Student: The target is a DUF1499 domain-containing protein from Halieaceae: MYRFFTVTLITLLTAACTSAPQPPVAGESLPACGSFPNCVNSENGQGSASIAPIAATPTQWQALKDWLANRPDWSVETVQPNFLQAVATTPTMGYKDDVQLRYDASAQQVHVRSSSRLGIGDMGANRARVEQLRNHVSAQPR

The starting design is a 77-residue minibinder: GELIETRPSVEDIIRYYAQVMSKKSAKEIAKNYKKDAHENAKETIKFLRKEYGDKVEIEVIKDEDGKIKRLKIRLLQ

Predicted starting complex, target first:
């Protein structure tokens, strides 16, 4: 009885947590965002989850992958020719945000999904991260 | 009811970006981050009211310009 009530409360709190998304199967789009306003996705995000993909030549895409591999606040989990998945950790509270990048060479753009593991809202952190990436890429040699 | 904050204060995030970016880029990102934080906070409030109605208490903390810089959220039941 009390154990069931306690499990229900813990389950509700843990239901606000997410784990790292699965990498997409080759040729498939990035996973959809959940219902919480803590995710942006350039391929299929709607409303407040919508964000533009990042324009990038193949040279800029490679430079982005190299740059992310050397950042102390990022942990790159998977690298493939046209895909990168990483965890970005926030500097103050250590929040973990999952980032997936899918390069579309024919369109010369990087599709991006950035989502929080904890919290319902992200106070714009995921959108700001994508804009940081866009600014870095646009400053690189074409 | 547990108190659930969405993120640390907007000032902490802006300070981080100022440390790792050029001065010009950091200024632009900081300006956009305040806007994005404010809009996300409004979406968060809308989501919480839709899902929980009056079963959630939301404290809104604003900066001098009236932008939301922090939410403090408590689930009441």
């Amino acid at each position: 009885m009390y154990r069931f009530f306690t499990v229900t409360l813990i389950t509700l709190l843990t239901a606000a947590c997410t784990s790292a998304p699965q990498p997409p199967v080759a040729g498939e789009s990035l996973p959809a965002c959940g219902s919480f306003p803590n995710c942006v996705n350039s391929e299929n995000g709607q409303g407040s989850a919508s964000i533009a993909p990042i324009a990038a030549t193949p040279t800029q895409w490679q430079a982005l992958k190299d740059w992310l591999a050397n950042r102390p606040d990022w942990s790159v989990e998977t690298v493939q020719p046209n895909f990168l998945q990483a965890v970005a950790t926030t500097p103050t509270m250590g929040y973990k945000d999952d980032v997936q990048l899918r390069y579309d060479a024919s369109a010369q753009q990087v599709h991006v999904r950035s989502s929080s593991r904890l919290g319902i809202g992200d106070m714009g952190a995921n959108r700001a991260r994508v804009e940081q990436l866009r600014n870095h890429v646009s400053a690189q040699p074409r | 009811g547990e108190l659930i904050e969405t993120r640390p204060s907007v000032e902490d995030i802006i300070r981080y970006y100022a440390q790792v970016m050029s001065k010009k880029s950091a200024k632009e990102i900081a300006k956009n981050y305040k806007k994005d934080a404010h809009e996300n906070a409004k979406e968060t409030i809308k989501f919480l009211r839709k899902e929980y109605g009056d079963k959630v208490e939301i404290e809104v903390i604003k900066d001098e310009d009236g932008k939301i810089k922090r939410l403090k959220i408590r689930l009441l039941q």

How does it sit?

Tutor: Every structure and outcome here is a computed prediction, with no assay behind it. The binder's second helix lies along the target's Ile120–Gly124 loop and reaches target Pro37. Its first helix meets target Arg71, Asp73 and Pro91, and a loop carrying binder Arg7 rests against target Tyr95.

Student: What does N40Y do? Binder Asn40 hydrogen-bonds to target Asp122 and the backbone of Pro37, Asp122 and Met123.

Tutor: Predicted affinity falls sharply, and the mutant has no reliable pose. A bulky ring probably cannot replace a small amide bonding to two target loops.

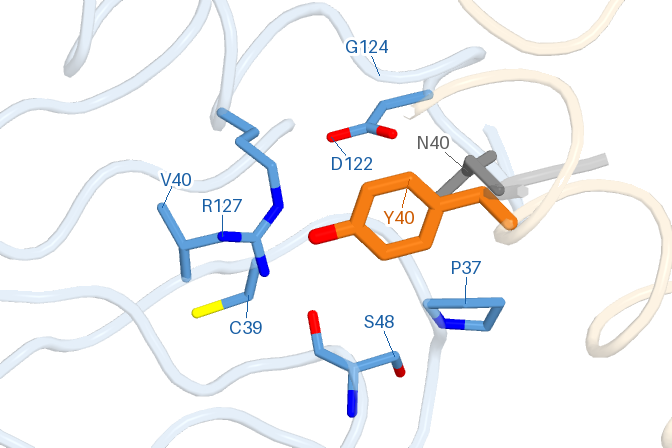
N40Y overlaid on the lead's pose near target Pro37 and Asp122, with the old side chain gray, the new one orange and target residues blue. Dashes in these pictures mark polar contacts in a single prediction; some don't hold up in repeat predictions, and the text doesn't count them.

Student: And Y16F+Y17F? Tyr16 hydrogen-bonds to target Arg71 and Asp73, while Tyr17 leans on target Gln132.

Tutor: It comes out behind in the prediction. Phe16 touches target Asp73 and Pro91, and Phe17 touches Ala128 and Gln132. The lost hydrogen bonds may matter, but both hydroxyls go at once.

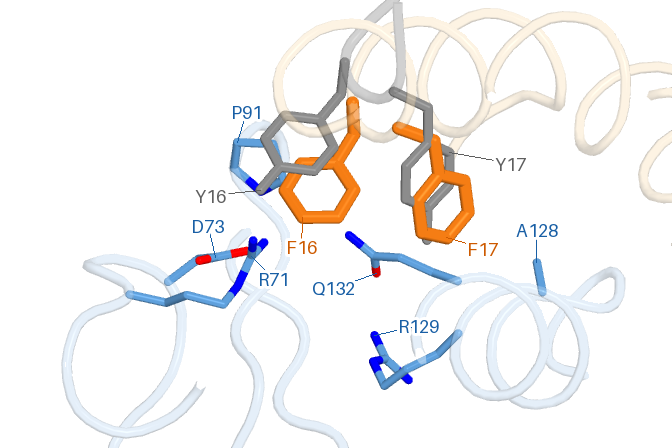
Y16F+Y17F beside target Arg71, Asp73, Pro91 and Gln132.

Student: What about E2D+R7M? Glu2 has no lasting contact. Arg7 lies against target Tyr95, salt-bridges Asp97 and hydrogen-bonds to Ser116.

Tutor: The predicted effect is strongly negative, with no trustworthy placement. Methionine lacks arginine's charge and hydrogen-bond donors, the likely problem, though the substitutions aren't separated.

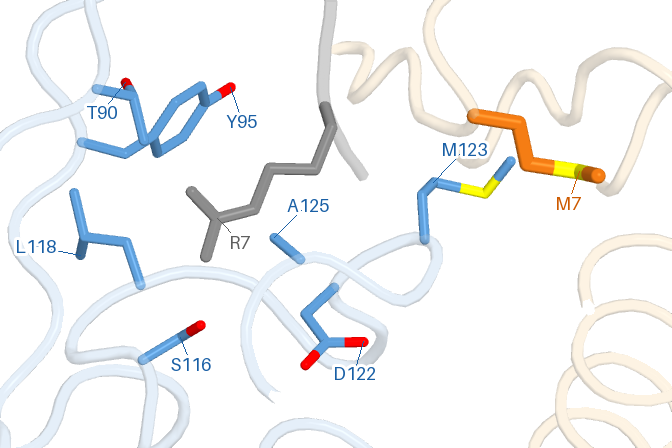
R7M overlaid on the lead's pose near target Tyr95 and Ser116.

Student: E2V+R7Y+Y16K replaces those two residues again, plus Tyr16 beside target Arg71 and Asp73.

Tutor: This mutant comes out far behind in the prediction, its position uncertain. Losing Arg7 is a shared suspect, but Lys16 might also be repelled by target Arg71.

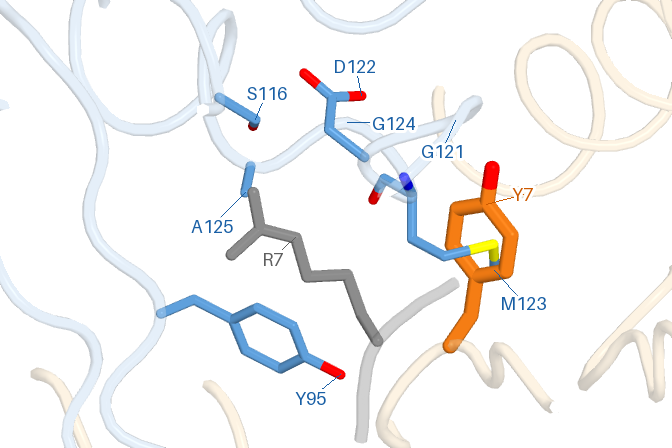
R7Y overlaid on the lead's pose near target Tyr95, Ser116 and Asp122.

Student: And E43W, where the glutamate rests on target Ser48?

Tutor: Predicted affinity falls steeply, and no dependable pose emerges. Tryptophan may be too large for this spot.

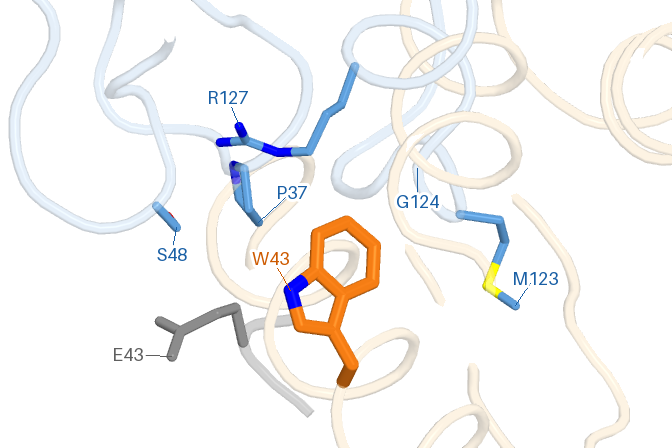
E43W overlaid on the lead's pose near target Pro37 and Ser48.

Student: T6E+E43V changes that glutamate too, along with Thr6, which grazes target Tyr95 and Met123.

Tutor: The predicted effect is positive, making this the current lead. Glu6 forms a backbone hydrogen bond with target Tyr95, and Val43 touches Pro37 and Ser48. Binder Glu5 gains contact with target Gly119 and a hydrogen bond to Ile120's backbone. The binder's N-terminal stretch may sit better, though neither substitution can take the credit alone.

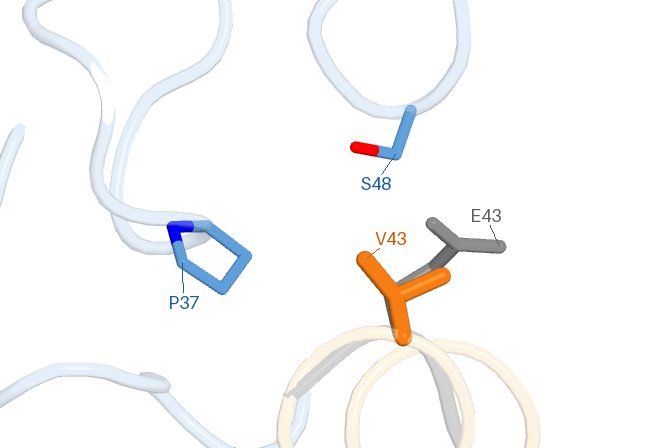
E43V beside target Pro37 and Ser48.

Student: What about M21E? The methionine lies against target Gln132.

Tutor: Predicted affinity rises substantially, and this becomes the current lead. Glu21 keeps that contact, hydrogen-bonds to Gln132 and forms a salt bridge with target Arg71. A carboxylate seems to satisfy two polar neighbors that methionine could not.

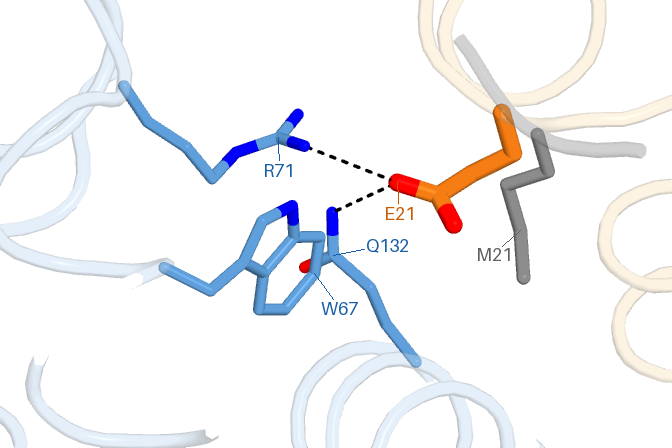
M21E among target Trp67, Arg71 and Gln132.

Student: And A37F, where the alanine sits against target Met123?

Tutor: It comes out well behind in the prediction. Phe37 still touches Met123, but binder Ala41 loses that contact and Thr44 picks it up. The ring probably disturbs a close fit between helix and loop.

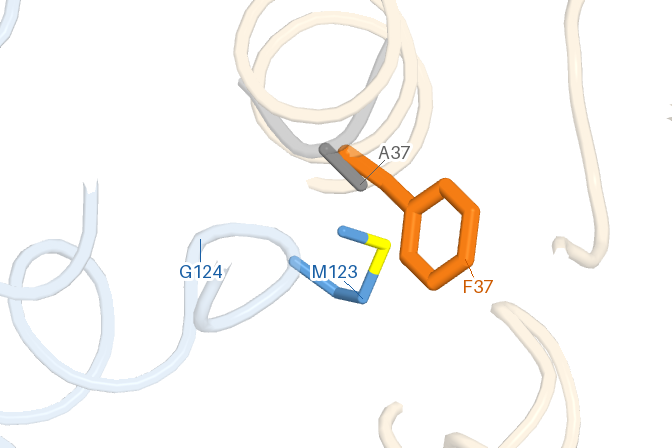
A37F beside target Met123 and Gly124.

Student: What happens with V43E+K62R? Val43 touches target Pro37 and Ser48, and Lys62 has no regular partner.

Tutor: The predicted effect is neutral, so the lead stays. Glu43 touches Pro37 and hydrogen-bonds to Ser48, while Arg62 makes no lasting contact. Valine therefore seems unnecessary at 43.

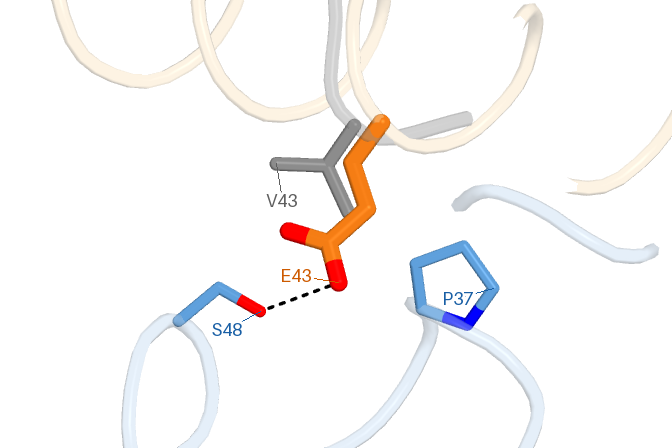
V43E beside target Pro37 and Ser48.

Student: And E6Q+V43E+L48A? Besides that valine, it replaces Glu6, backbone-bonded to target Tyr95, and binder Leu48, which rests on target Ile120.

Tutor: It comes out ahead in the prediction, and all three substitutions enter the current lead. Gln6 keeps the backbone bond and adds target Met93, Glu43 bonds to Ser48, and Ala48 only brushes Ile120. Binder Tyr52 now reaches Ile120, Ser25 meets target Asn135, and Arg7 regains its salt bridge with Asp97. The benefit may lie in this wider resettling.

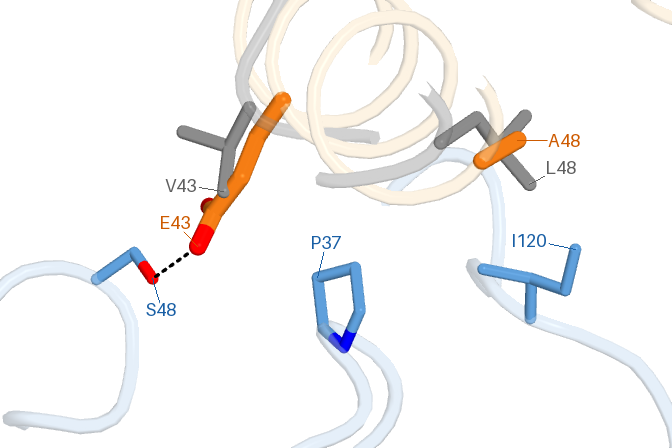
V43E and L48A near target Pro37, Ser48 and Ile120.

Student: What about I29A+N40H+E43R? Ile29 lies against target Glu131 and Gln132, Asn40 bonds to both loops, and Glu43 bonds to target Ser48.

Tutor: The predicted effect is heavily negative. Ala29 loses its contacts, and Arg43 touches Ser48 without the hydrogen bond. His40 still bonds to Asp122 and Pro37's backbone, but not to the backbone of Asp122 or Met123. Binder Ser25 also leaves target Asn135. Any of these losses could contribute.

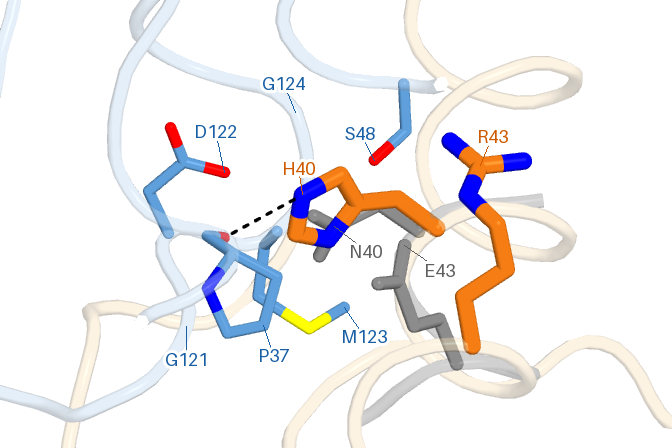
N40H and E43R near target Pro37, Ser48, Asp122 and Met123.

Student: And S25L? The serine hydrogen-bonds to target Asn135 through both backbone and side chain.

Tutor: Predicted affinity falls a long way, leaving no credible pose. Leucine has no hydroxyl and probably crowds this close polar contact.

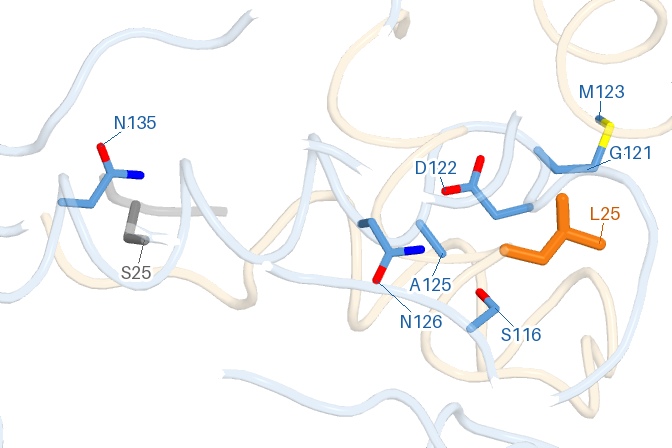
S25L overlaid on the lead's pose, with target residues including Asp122, Asn126 and Asn135.

Student: What does Q6E+V20D+A48L do? Gln6 contacts target Met93 and Tyr95, Val20 skims Arg71, and Ala48 skims Ile120.

Tutor: This mutant comes out behind in the prediction. Glu6 switches to the backbone of target Ile120 and Gly121, and binder Glu5 loses its bonds there. Asp20 finds no stable partner, while Leu48 rests on Ile120. The rearrangement may be costly, but Glu6 and Leu48 both appeared in earlier leads, and Asp20 could share the blame.

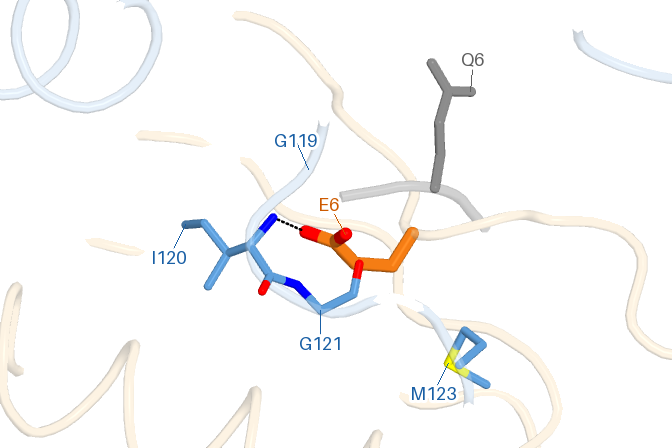
Q6E near target Ile120, Gly121 and Met123, with the lead overlaid on the mutant's pose.

Student: And A48F alone, replacing that light touch on target Ile120?

Tutor: Predicted affinity holds about level, and the lead stays. Phe48 lies against Ile120, but binder Thr44 loses that contact and Arg7 loses its salt bridge. Gains and losses may cancel; position 48 apparently needn't be small.

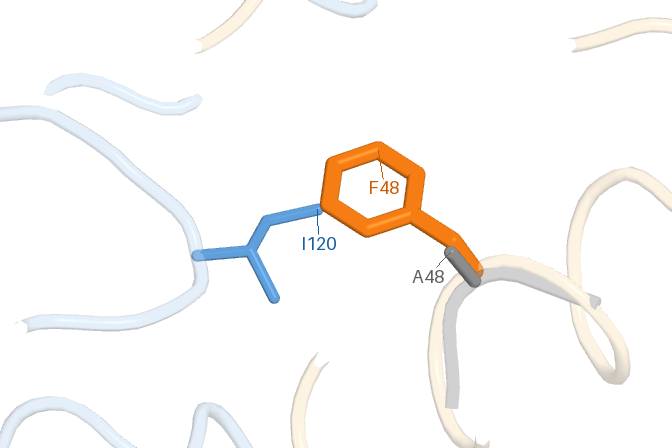
A48F beside target Ile120, with the lead overlaid on the mutant's pose.

Student: What about Y16H? In the current lead, Tyr16 hydrogen-bonds to target Asp73 and touches Pro91.

Tutor: The predicted effect is negligible, so Tyr16 remains. His16 keeps only the Pro91 contact. The Asp73 bond thus looks dispensable here, and may not explain the earlier double-phenylalanine result.

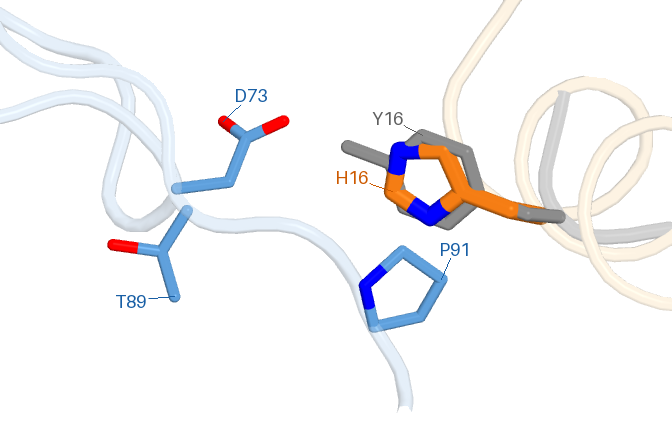
Y16H near target Asp73, Thr89 and Pro91.

Student: And E5D? Glu5 hydrogen-bonds to the backbone of target Ile120 and Gly121.

Tutor: It comes out roughly even in the prediction and isn't carried forward. Asp5 keeps both bonds and touches target Gly119, so either carboxylate seems able to reach.

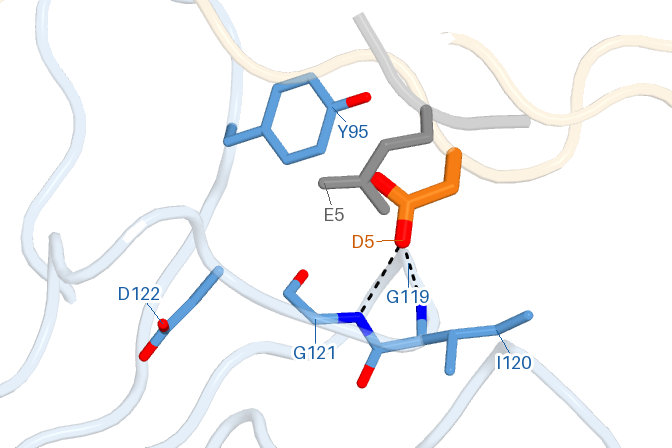
E5D beside target Gly119, Ile120 and Gly121.

Student: Which design is best overall?

Tutor: The lead produced by E6Q+V43E+L48A: GELIEQRPSVEDIIRYYAQVESKKSAKEIAKNYKKDAHENAKETIKFARKEYGDKVEIEVIKDEDGKIKRLKIRLLQ

Its net change from the start is T6Q+M21E+L48A. It comes out far ahead of the start in the prediction, with a confidently modelled interface.

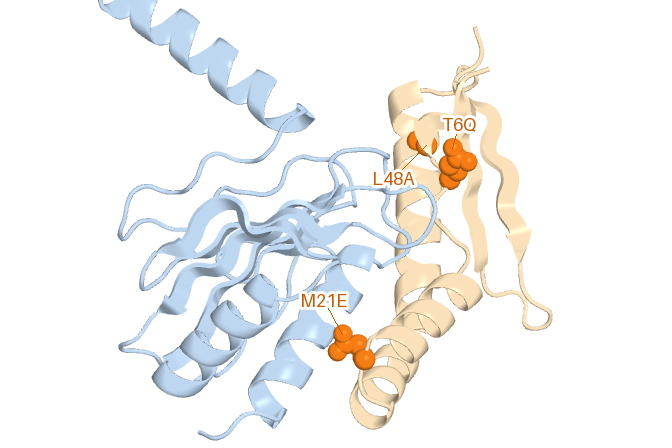
The final complex, with the target pale blue, the binder pale orange and side chains that differ from the start as orange spheres.

Student: So what does this target want from a binder?

Tutor: The predictions favor polar side chains matched to their partners: Glu21 between target Arg71 and Gln132, which is the clearest single gain, Asn40 between the Pro37 and Asp122 loops, and Ser25 at Asn135. They also favor keeping Arg7 near target Tyr95, Asp97 and Ser116, and Gln6 beside it, though neither is changed in isolation.

Binder position 37 is best left small against target Met123. Tyr33, Thr44 and Phe47 supply further packing along the loops, but their importance is untested. There is latitude for either acid at 5, tyrosine or histidine at 16, glutamate or valine at 43, and alanine or phenylalanine at 48. What the predictions warn against is added bulk at the close contacts: leucine at 25, or large rings at 37, 40 and 43.